A minibinder against ribosomal protein uL13

Our starting design is a 63-residue minibinder, an opening loop followed by two helices, which lies against the large ribosomal subunit protein uL13 from the Terrabacteria group. Every structure and effect I describe is a prediction, with no binding measurements behind it.

Here is the target: MTTYSPKVGEVQRNWYVIDAEDIVLGRLATTAANLLRGKHKPQYAPHIDTGDFVVVVNASKIALTGKKATDSLRYDHSGRPGGLRVTSIGEMLAKNPRRAVERAVWGMMPKNKLSRQQLKKLKVYGGPEHPHAAQNPQPYEITQIAQ

And here is the starting binder: YYDEDDEFYKTPLGRIINRIMNAGFKIAHKLMEMGGEEAEKIANEIILAALYIWFKAEELAQQ

Computed backbone of the complex, before any changes:
């Protein structure tokens, strides 16, 4: 019989760590979303959570484009008081790299209750360190696109 | 629908912005599925624009 139904305990949830340094944001977000959804697994089904945990490190070093990862638009005197100003995306990433990655990943996911639960398995850190050593996350390599 | 607890996204303007952002990410997702240098470059530019709008909406919600 070929009834597809993952058993409790047979849906193994892996932990992956992705180094975001010099990875283009769009490719990072798409990759993370696929891992969170479990699309890389043969048990994948859109209504069943087969997803993994994804740890992202060095989010502050993510590439916006091939040439603009280090946008040099400076804050004037620690963020201008009282002004509504267009802030460059590079400046936005410098202030909140965790939120930038989280929102890009959420944007690439279906908008339903299962996906909101899966997004909770995304752990994003601006620097190189994370507190998940006990879970032994395995490096996940994102292939660079020739640009 | 990016932050379900954010009161801005319950306002008429916030709902429109959320709808626009969802459409943008849907297009970007399809371009990433197509693959190729040009499609992924366009997808990434759409994602960056959506994040800019998202952060601006967040600033409005915190005023």
């Amino acid at each position: 019989m070929t009834t597809y139904s993952p058993k409790v305990g047979e849906v193994q949830r892996n932990w992956y760590v992705i180094d975001a340094e010099d990875i283009v944001l769009g490719r990072l977000a798409t990759t993370a979303a696929n891992l969170l959804r479990g699309k890389h697994k043969p048990q994948y089904a859109p209504h069943i959570d087969t997803g993994d945990f994804v740890v992202v490190v060095n989010a502050s070093k993510i590439a916006l484009t091939g040439k603009k990862a280090t946008d040099s638009l400076r804050y004037d005197h620690s963020g201008r008081p009282g002004g509504l100003r267009v802030t460059s995306i590079g400046e936005m990433l410098a202030k909140n790299p965790r939120r930038a990655v989280e929102r890009a990943v959420w944007g690439m996911m279906p908008k339903n209750k299962l996906s909101r639960q899966q997004l909770k398995k995304l752990k994003v850190y601006g620097g190189p360190e994370h507190p998940h050593a006990a879970q032994n996350p395995q490096p996940y390599e994102i292939t660079q696109i020739a640009q | 629908y990016y932050d379900e607890d954010d009161e801005f996204y319950k306002t008429p303007l916030g709902r429109i912005i959320n709808r626009i952002m969802n459409a943008g990410f849907k297009i970007a997702h399809k371009l990433m599925e197509m693959g190729g240098e040009e499609a992924e470059k366009i997808a990434n530019e759409i994602i960056l624009a959506a994040l800019y709008i998202w952060f601006k909406a967040e600033e409005l919600a915190q005023q």

The binder's first helix rests Phe25, His29 and Met32 on the target around Gly26, Thr30, Ala104 and Met108. Its second helix lays Ile47, Leu48, Leu51, Tyr52, Trp54 and Phe55 across a surface that includes the target's Leu64, Ile89, Met92 and Arg103. Toward either end of that helix, Glu40 forms a salt bridge with the target's Arg27, and Glu58 with its Arg99 and Arg103. All mutations are in the binder, and each design is built on and compared with the best so far, which I'll call the reference.

Design 1. Following Glu37His, predicted affinity for the target is maintained. This position in the second helix rests against the target's Gln147 with either side chain, so the contact seems not to need a negative charge. We keep the reference.

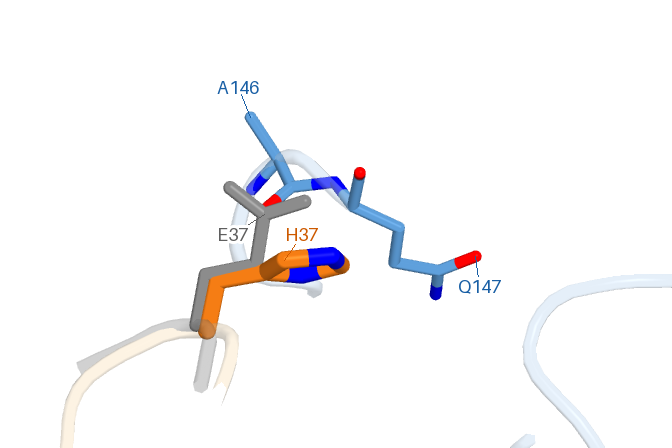
Glu37His beside the target's Ala146 and Gln147, with the old side chain in gray, the new one in orange and target residues in blue. Throughout, dashed lines are the polar contacts of just the one model drawn; some don't hold up in repeat predictions, and the text doesn't count them.

Design 2. The predicted affinity conferred by Glu58Gln exceeds that of the reference. The neutral amide gives up the salt bridges to the target's Arg99 and Arg103, and only grazes Arg99. But the binder shifts: its Asp5 now pairs with Arg99, while its Tyr9 hydrogen-bonds to Arg103 and its Met21 packs there. Removing the charge may free those arginines for other partners, outweighing some lost packing. This becomes the reference.

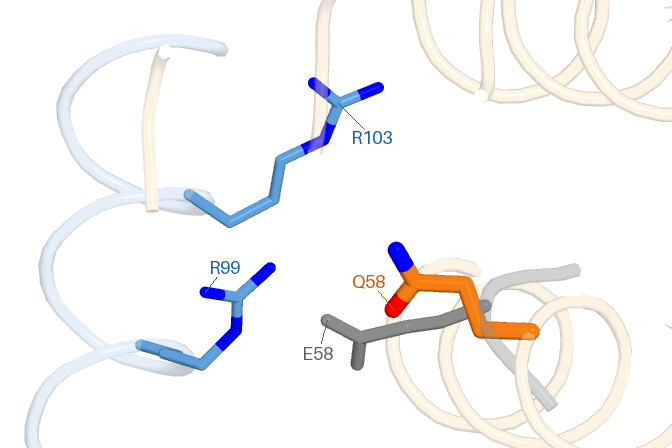
Glu58Gln with the target's Arg99 and Arg103.

Design 3. If I had to sum up the prediction for Asp5Glu, Glu33Gln, Glu40Asp and Trp54Tyr in a word, it'd be worse. Glu5 loses the salt bridge to the target's Arg99, and the smaller ring at 54 leaves Arg99 too, keeping only Arg103. Asp40 still pairs with the target's Arg27, and position 33 has no steady contact either way. I suspect the losses around Arg99, though no mutation is isolated.

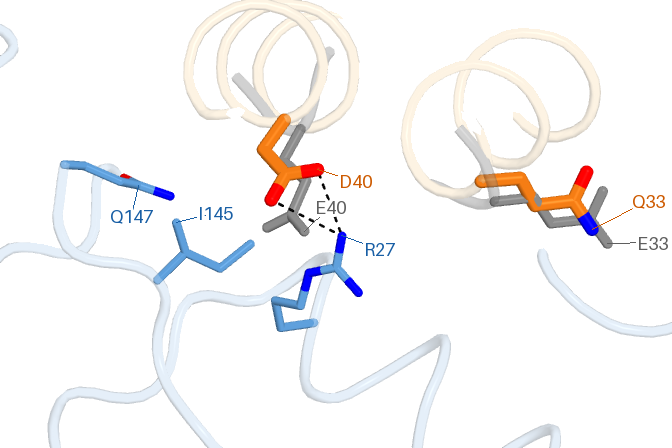
Glu40Asp and Glu33Gln with the target's Arg27, Ile145 and Gln147.

Design 4. Looking at Tyr1Met, the predicted binding verdict is neutral. In the current pose, neither side chain at the tip of the binder's loop makes steady contact with the target, so there is presumably little to gain or lose. The reference stands.

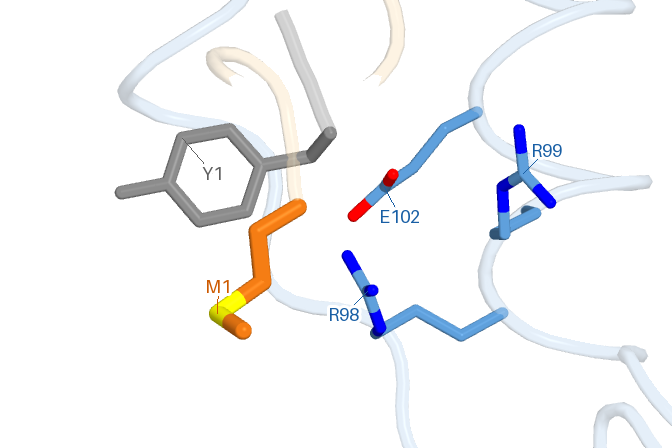
Tyr1Met near the target's Arg98, Arg99 and Glu102.

Design 5. The thing to know about Leu51Gln is that it weakens the modelled interaction. Leucine, midway along the second helix, packs against the target's Leu93 and Arg103. Glutamine hydrogen-bonds to the backbone of the target's Ala100 and touches Ala104, but leaves Leu93, and the binder's Asp5 loses its salt bridge. A new hydrogen bond probably cannot repay the cost of putting an amide in this greasy spot.

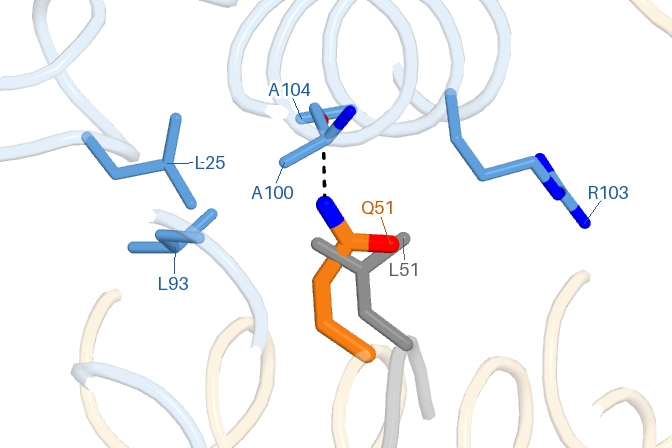
Leu51Gln among the target's Leu25, Leu93, Ala100, Arg103 and Ala104.

Design 6. Summary for Met34Ile: a neutral change in predicted binding. Neither hydrophobic side chain at this first-helix position holds a contact with the target, which likely explains the indifference. We stay with the reference.

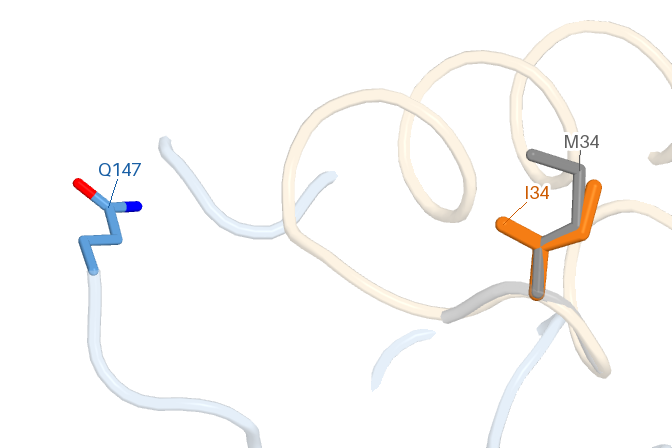
Met34Ile and the target's Gln147.

Design 7. Following Glu33Ile, Glu40Asp, Tyr52His and Phe55Met, computed affinity decreases. Phe55 covered the target's Met92, Leu93, Asn96, Arg99 and Ala100; methionine settles on Ser88, Ile89 and Met92. Position 52 trades the target's Ile89 for Arg85, while 33 remains out of contact and 40 keeps its salt bridge. The pose shifts, and the binder's Asn44 loses its hydrogen bond to the backbone of the target's Gly26. Reduced aromatic packing is a plausible cause, but I can't divide the blame.

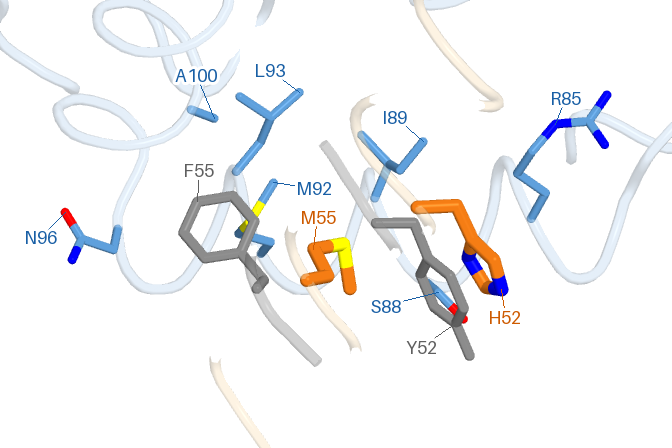
Phe55Met and Tyr52His with the target's Arg85, Ile89, Met92, Leu93 and Ala100.

Design 8. The affinity predicted with Phe25Gln trails that of the reference. The first-helix ring lies over the target's Ala104, Gly107 and Met108. Glutamine keeps Gly107 and hydrogen-bonds to the backbone of Ala104, but loses Met108. Small residues like alanine and glycine leave a shallow surface, which a flat ring probably covers better than a flexible amide.

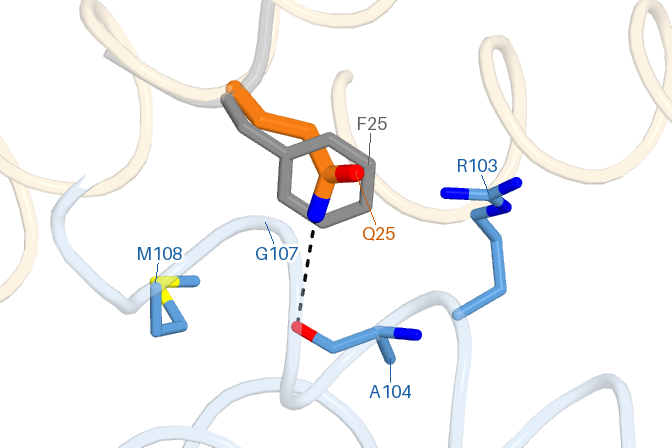
Phe25Gln with the target's Arg103, Ala104, Gly107 and Met108.

Design 9. For Tyr1Leu, Glu33Asp, Glu40Arg and Leu48Lys, my one word for the prediction is worse. Arg40 replaces a salt bridge with a like charge beside the target's Arg27. Lys48 still packs on the target's Leu64 and Ile89, and even bonds to the Leu64 backbone, but brings charge into a hydrophobic patch. Either could hurt. Positions 1 and 33 have little or no contact.

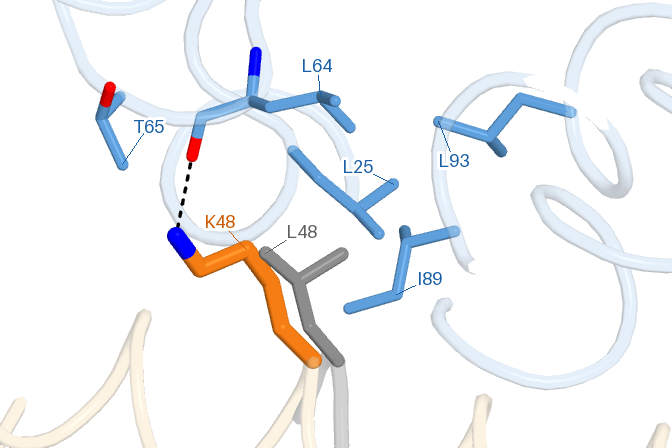
Leu48Lys among the target's Leu25, Leu64, Thr65, Ile89 and Leu93.

Design 10. Looking at Ile47Thr, the computed verdict is favorable. Isoleucine, in the second helix, packed on the target's Leu25 and Met108; the smaller threonine sits on Leu25 and Gly26. The pose shifts, bringing the binder's Tyr1 onto the target's Glu102 and its Tyr2 onto Trp106 and the Arg116 backbone. The contacts that the binder's Asp5, Tyr9 and Met21 gained in design 2 disappear. Less bulk may let the whole binder seat better. We carry this forward as the reference.

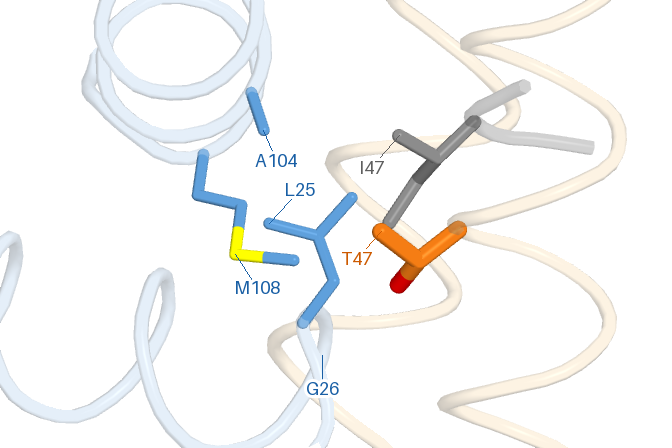
Ile47Thr with the target's Leu25, Gly26, Ala104 and Met108.

Design 11. The thing to know about Tyr1Trp, Ala28Glu, Glu40Gly and Glu45Lys is that together they greatly weaken the predicted interaction. No reliable pose emerges, so I can only reason from the old contacts. Glycine cannot make the salt bridge to the target's Arg27 and tends to destabilize helices, while Glu28 puts a charge where alanine brushed the target's Met108. Tyr1 had rested on the target's Glu102, and Glu45 had no steady partner.

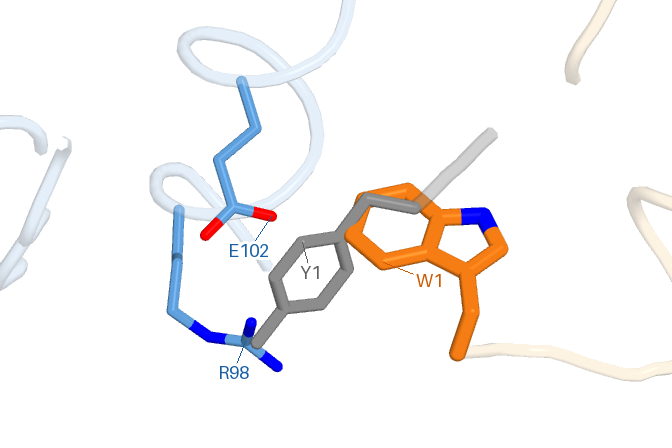
Tyr1Trp, laid onto the earlier design's pose, with the target's Arg98 and Glu102.

Design 12. Summary for Asn22Leu, Ala28Ser, Tyr52Phe and Lys56Leu: a large predicted setback. Leu22, in the first helix, gives up a hydrogen bond to the target's Arg103 and packs on Trp106 and Lys111. The binder's loop loses contacts with the target's Trp106, Arg116 and Leu119, perhaps because that leucine intrudes. The rest looks mild: Ser28 still brushes the target's Met108, Phe52 keeps Ile89 and adds Leu73, and Leu56 drops a faint contact with Arg85. The cause isn't isolated.

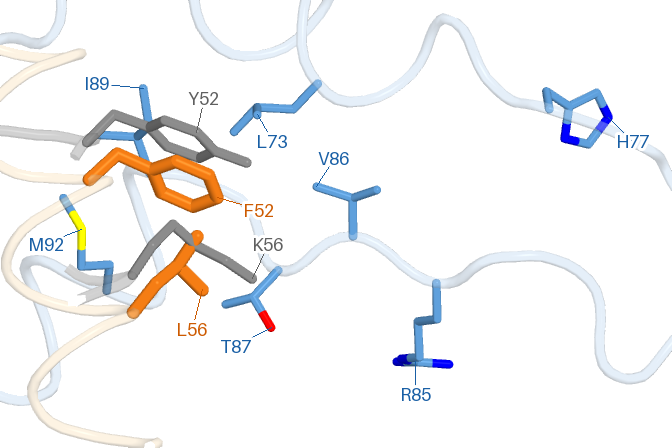
Tyr52Phe and Lys56Leu with the target's Leu73, Arg85, Ile89 and Met92.

Design 13. Following Trp54His, predicted affinity decreases. Tryptophan spans the target's Met92, Arg99 and Arg103, whereas histidine reaches only Arg103, just as tyrosine did in design 3. The binder's loop contacts also rearrange. A broad aromatic face suits both methionine and arginine, and smaller rings seem unable to cover this site.

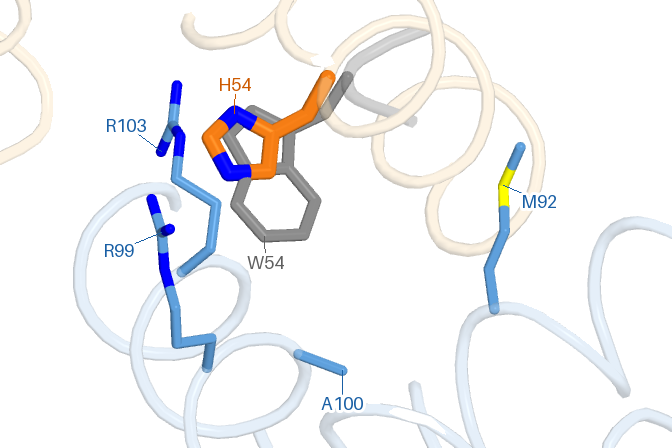
Trp54His with the target's Met92, Arg99, Ala100 and Arg103.

Design 14. The predicted affinity conferred by Tyr52Leu about equals that of the reference. Leucine keeps the packing on the target's Ile89 and adds Arg85, although the binder's Trp54 slips off the target's Met92. Hydrophobic contact seems sufficient at 52, without a ring or hydroxyl. The reference keeps its tyrosine.

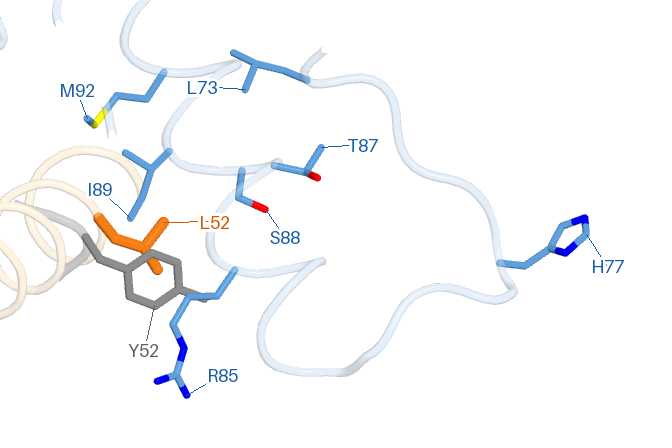
Tyr52Leu with the target's Arg85, Ser88, Ile89 and Met92.

Design 15. If I had to put the prediction for Glu37Lys in a word, it'd be neutral. Both side chains only skim Ala146 and Gln147 at the end of the target chain. Even reversing the charge seems to matter little at this edge, and the reference is unchanged.

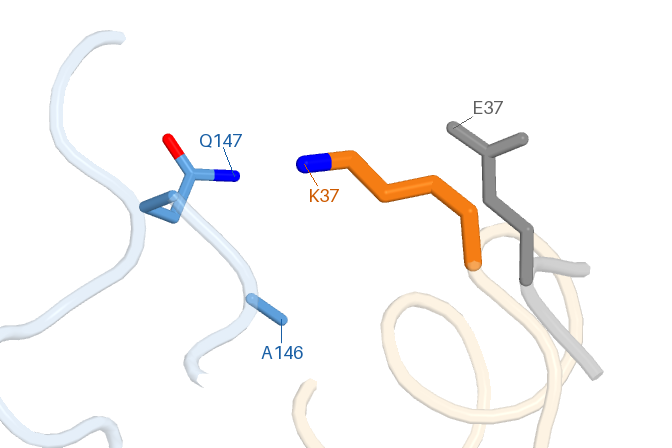
Glu37Lys beside the target's Ala146 and Gln147.

Design 16. Looking at Tyr2Ile, the modelled binding verdict is neutral. Isoleucine loses the hydrogen bond to the backbone of the target's Arg116 but still packs on Trp106, Arg116 and Leu119. Nearby, the binder's Asp3 switches from the target's Arg103 to Arg99. Nonpolar packing may be what counts at position 2. We keep the reference.

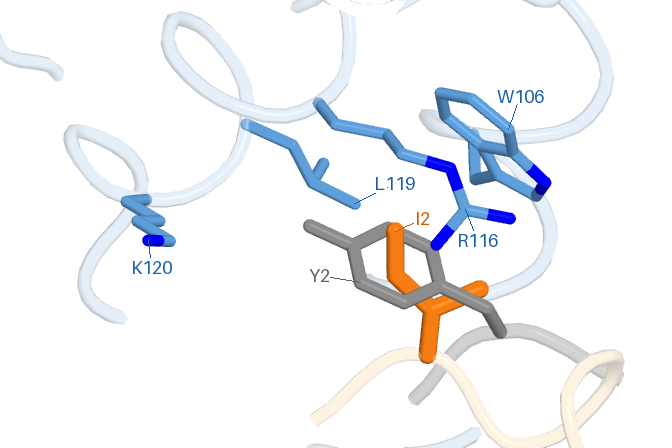
Tyr2Ile with the target's Trp106, Arg116, Leu119 and Lys120.

Design 17. The thing to know about Glu33Tyr, Glu40Tyr, Leu51Glu and Tyr52Leu is that they sharply weaken the predicted interaction. We have no trustworthy pose to inspect. Leu52 was tolerated alone, so suspicion falls elsewhere. The binder gives up the acids that paired with the target's Lys39 and Arg27, and puts a charge at 51, against the target's Ala100, where even glutamine fared poorly.

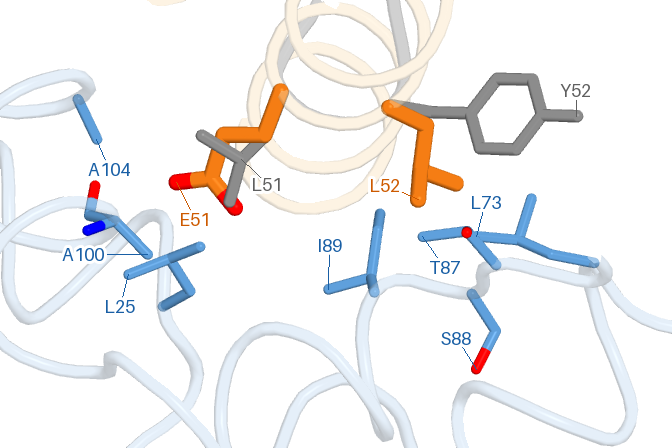
Leu51Glu and Tyr52Leu, laid onto the earlier design's pose, with the target's Leu25, Ile89, Ala100 and Ala104.

Design 18. Summary for Glu37Asp: a predicted setback. The shorter acid loses its faint touch on the target's Ala146 and Gln147, and farther away the binder's Leu48 and Trp54 lose the target's Leu64 and Met92. The local contacts don't really explain this. Aspartate is less comfortable in a helix than glutamate, histidine or lysine, which might contribute.

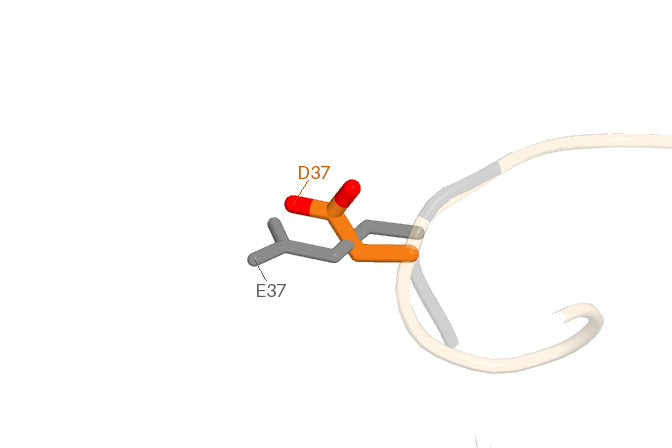
Glu37Asp, with the old binder laid onto the new pose and no target residue close enough to draw.

Design 19. Following Tyr1Met, Tyr2Pro, His29Tyr and Glu37Lys, predicted affinity increases. Tyr29, in the first helix, keeps histidine's contacts with the target's Thr30, Asn34 and Met108, and extends its hydrogen bonding to Arg37 and Lys39. Met1 adds the target's Leu119, Pro2 retains the packing on Trp106, Arg116 and Leu119, and Lys37 rests on Ala146. Since Met1 and Lys37 were each neutral in earlier settings, the longer reach of Tyr29 is an appealing explanation, but it is never tested alone. All four mutations enter the reference.

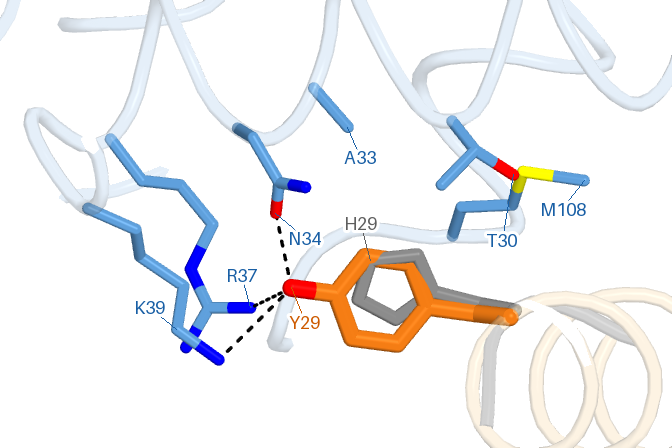
His29Tyr with the target's Thr30, Asn34, Arg37, Lys39 and Met108.

That makes design 19 the best overall, carrying Tyr1Met, Tyr2Pro, His29Tyr, Glu37Lys, Ile47Thr and Glu58Gln. It is predicted to bind far better than the start, with a confidently modelled interface.

Its sequence is: MPDEDDEFYKTPLGRIINRIMNAGFKIAYKLMEMGGKEAEKIANEITLAALYIWFKAQELAQQ

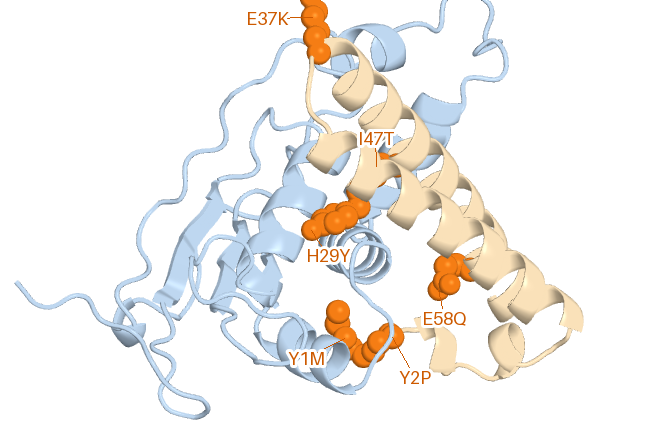
The final complex, with the target in pale blue, the binder in pale orange and the side chains that differ from the start as orange spheres.

So what does this target want? The predictions favor a hydrophobic center, with the binder's Phe25 over the target's Ala104, Gly107 and Met108, Leu51 against Leu25 and Ala100, and a large ring at 54 spanning Met92, Arg99 and Arg103. They favor the smaller threonine at 47 and neutral glutamine at 58. The binder's Leu48 and Phe55 complete the packing, though both were changed only in combinations, and 52 accepts tyrosine or leucine against the target's Ile89.

Around that center, the favored design offers acids and hydrogen-bonding groups to a positively charged rim. The binder's Glu40 meets the target's Arg27, Glu33 meets Lys39, and Tyr29 reaches Asn34, Arg37 and Lys39. Its Asn22 bonds to the target's Arg103 and its Asn44 to the backbone at Gly26 and Arg27. In the binder's loop, acids at 3 to 5 engage the target's Arg99, Arg103 and Arg116, with nonpolar packing from position 2 on Trp106 and Leu119.

The predictions argue against polar replacements at 25 and 51, smaller rings at 54, aspartate at 37 and, less directly, giving up the acid at 40. An extra hydrogen bond or salt bridge need not pay here, so judge each one by the packing and pose that come with it.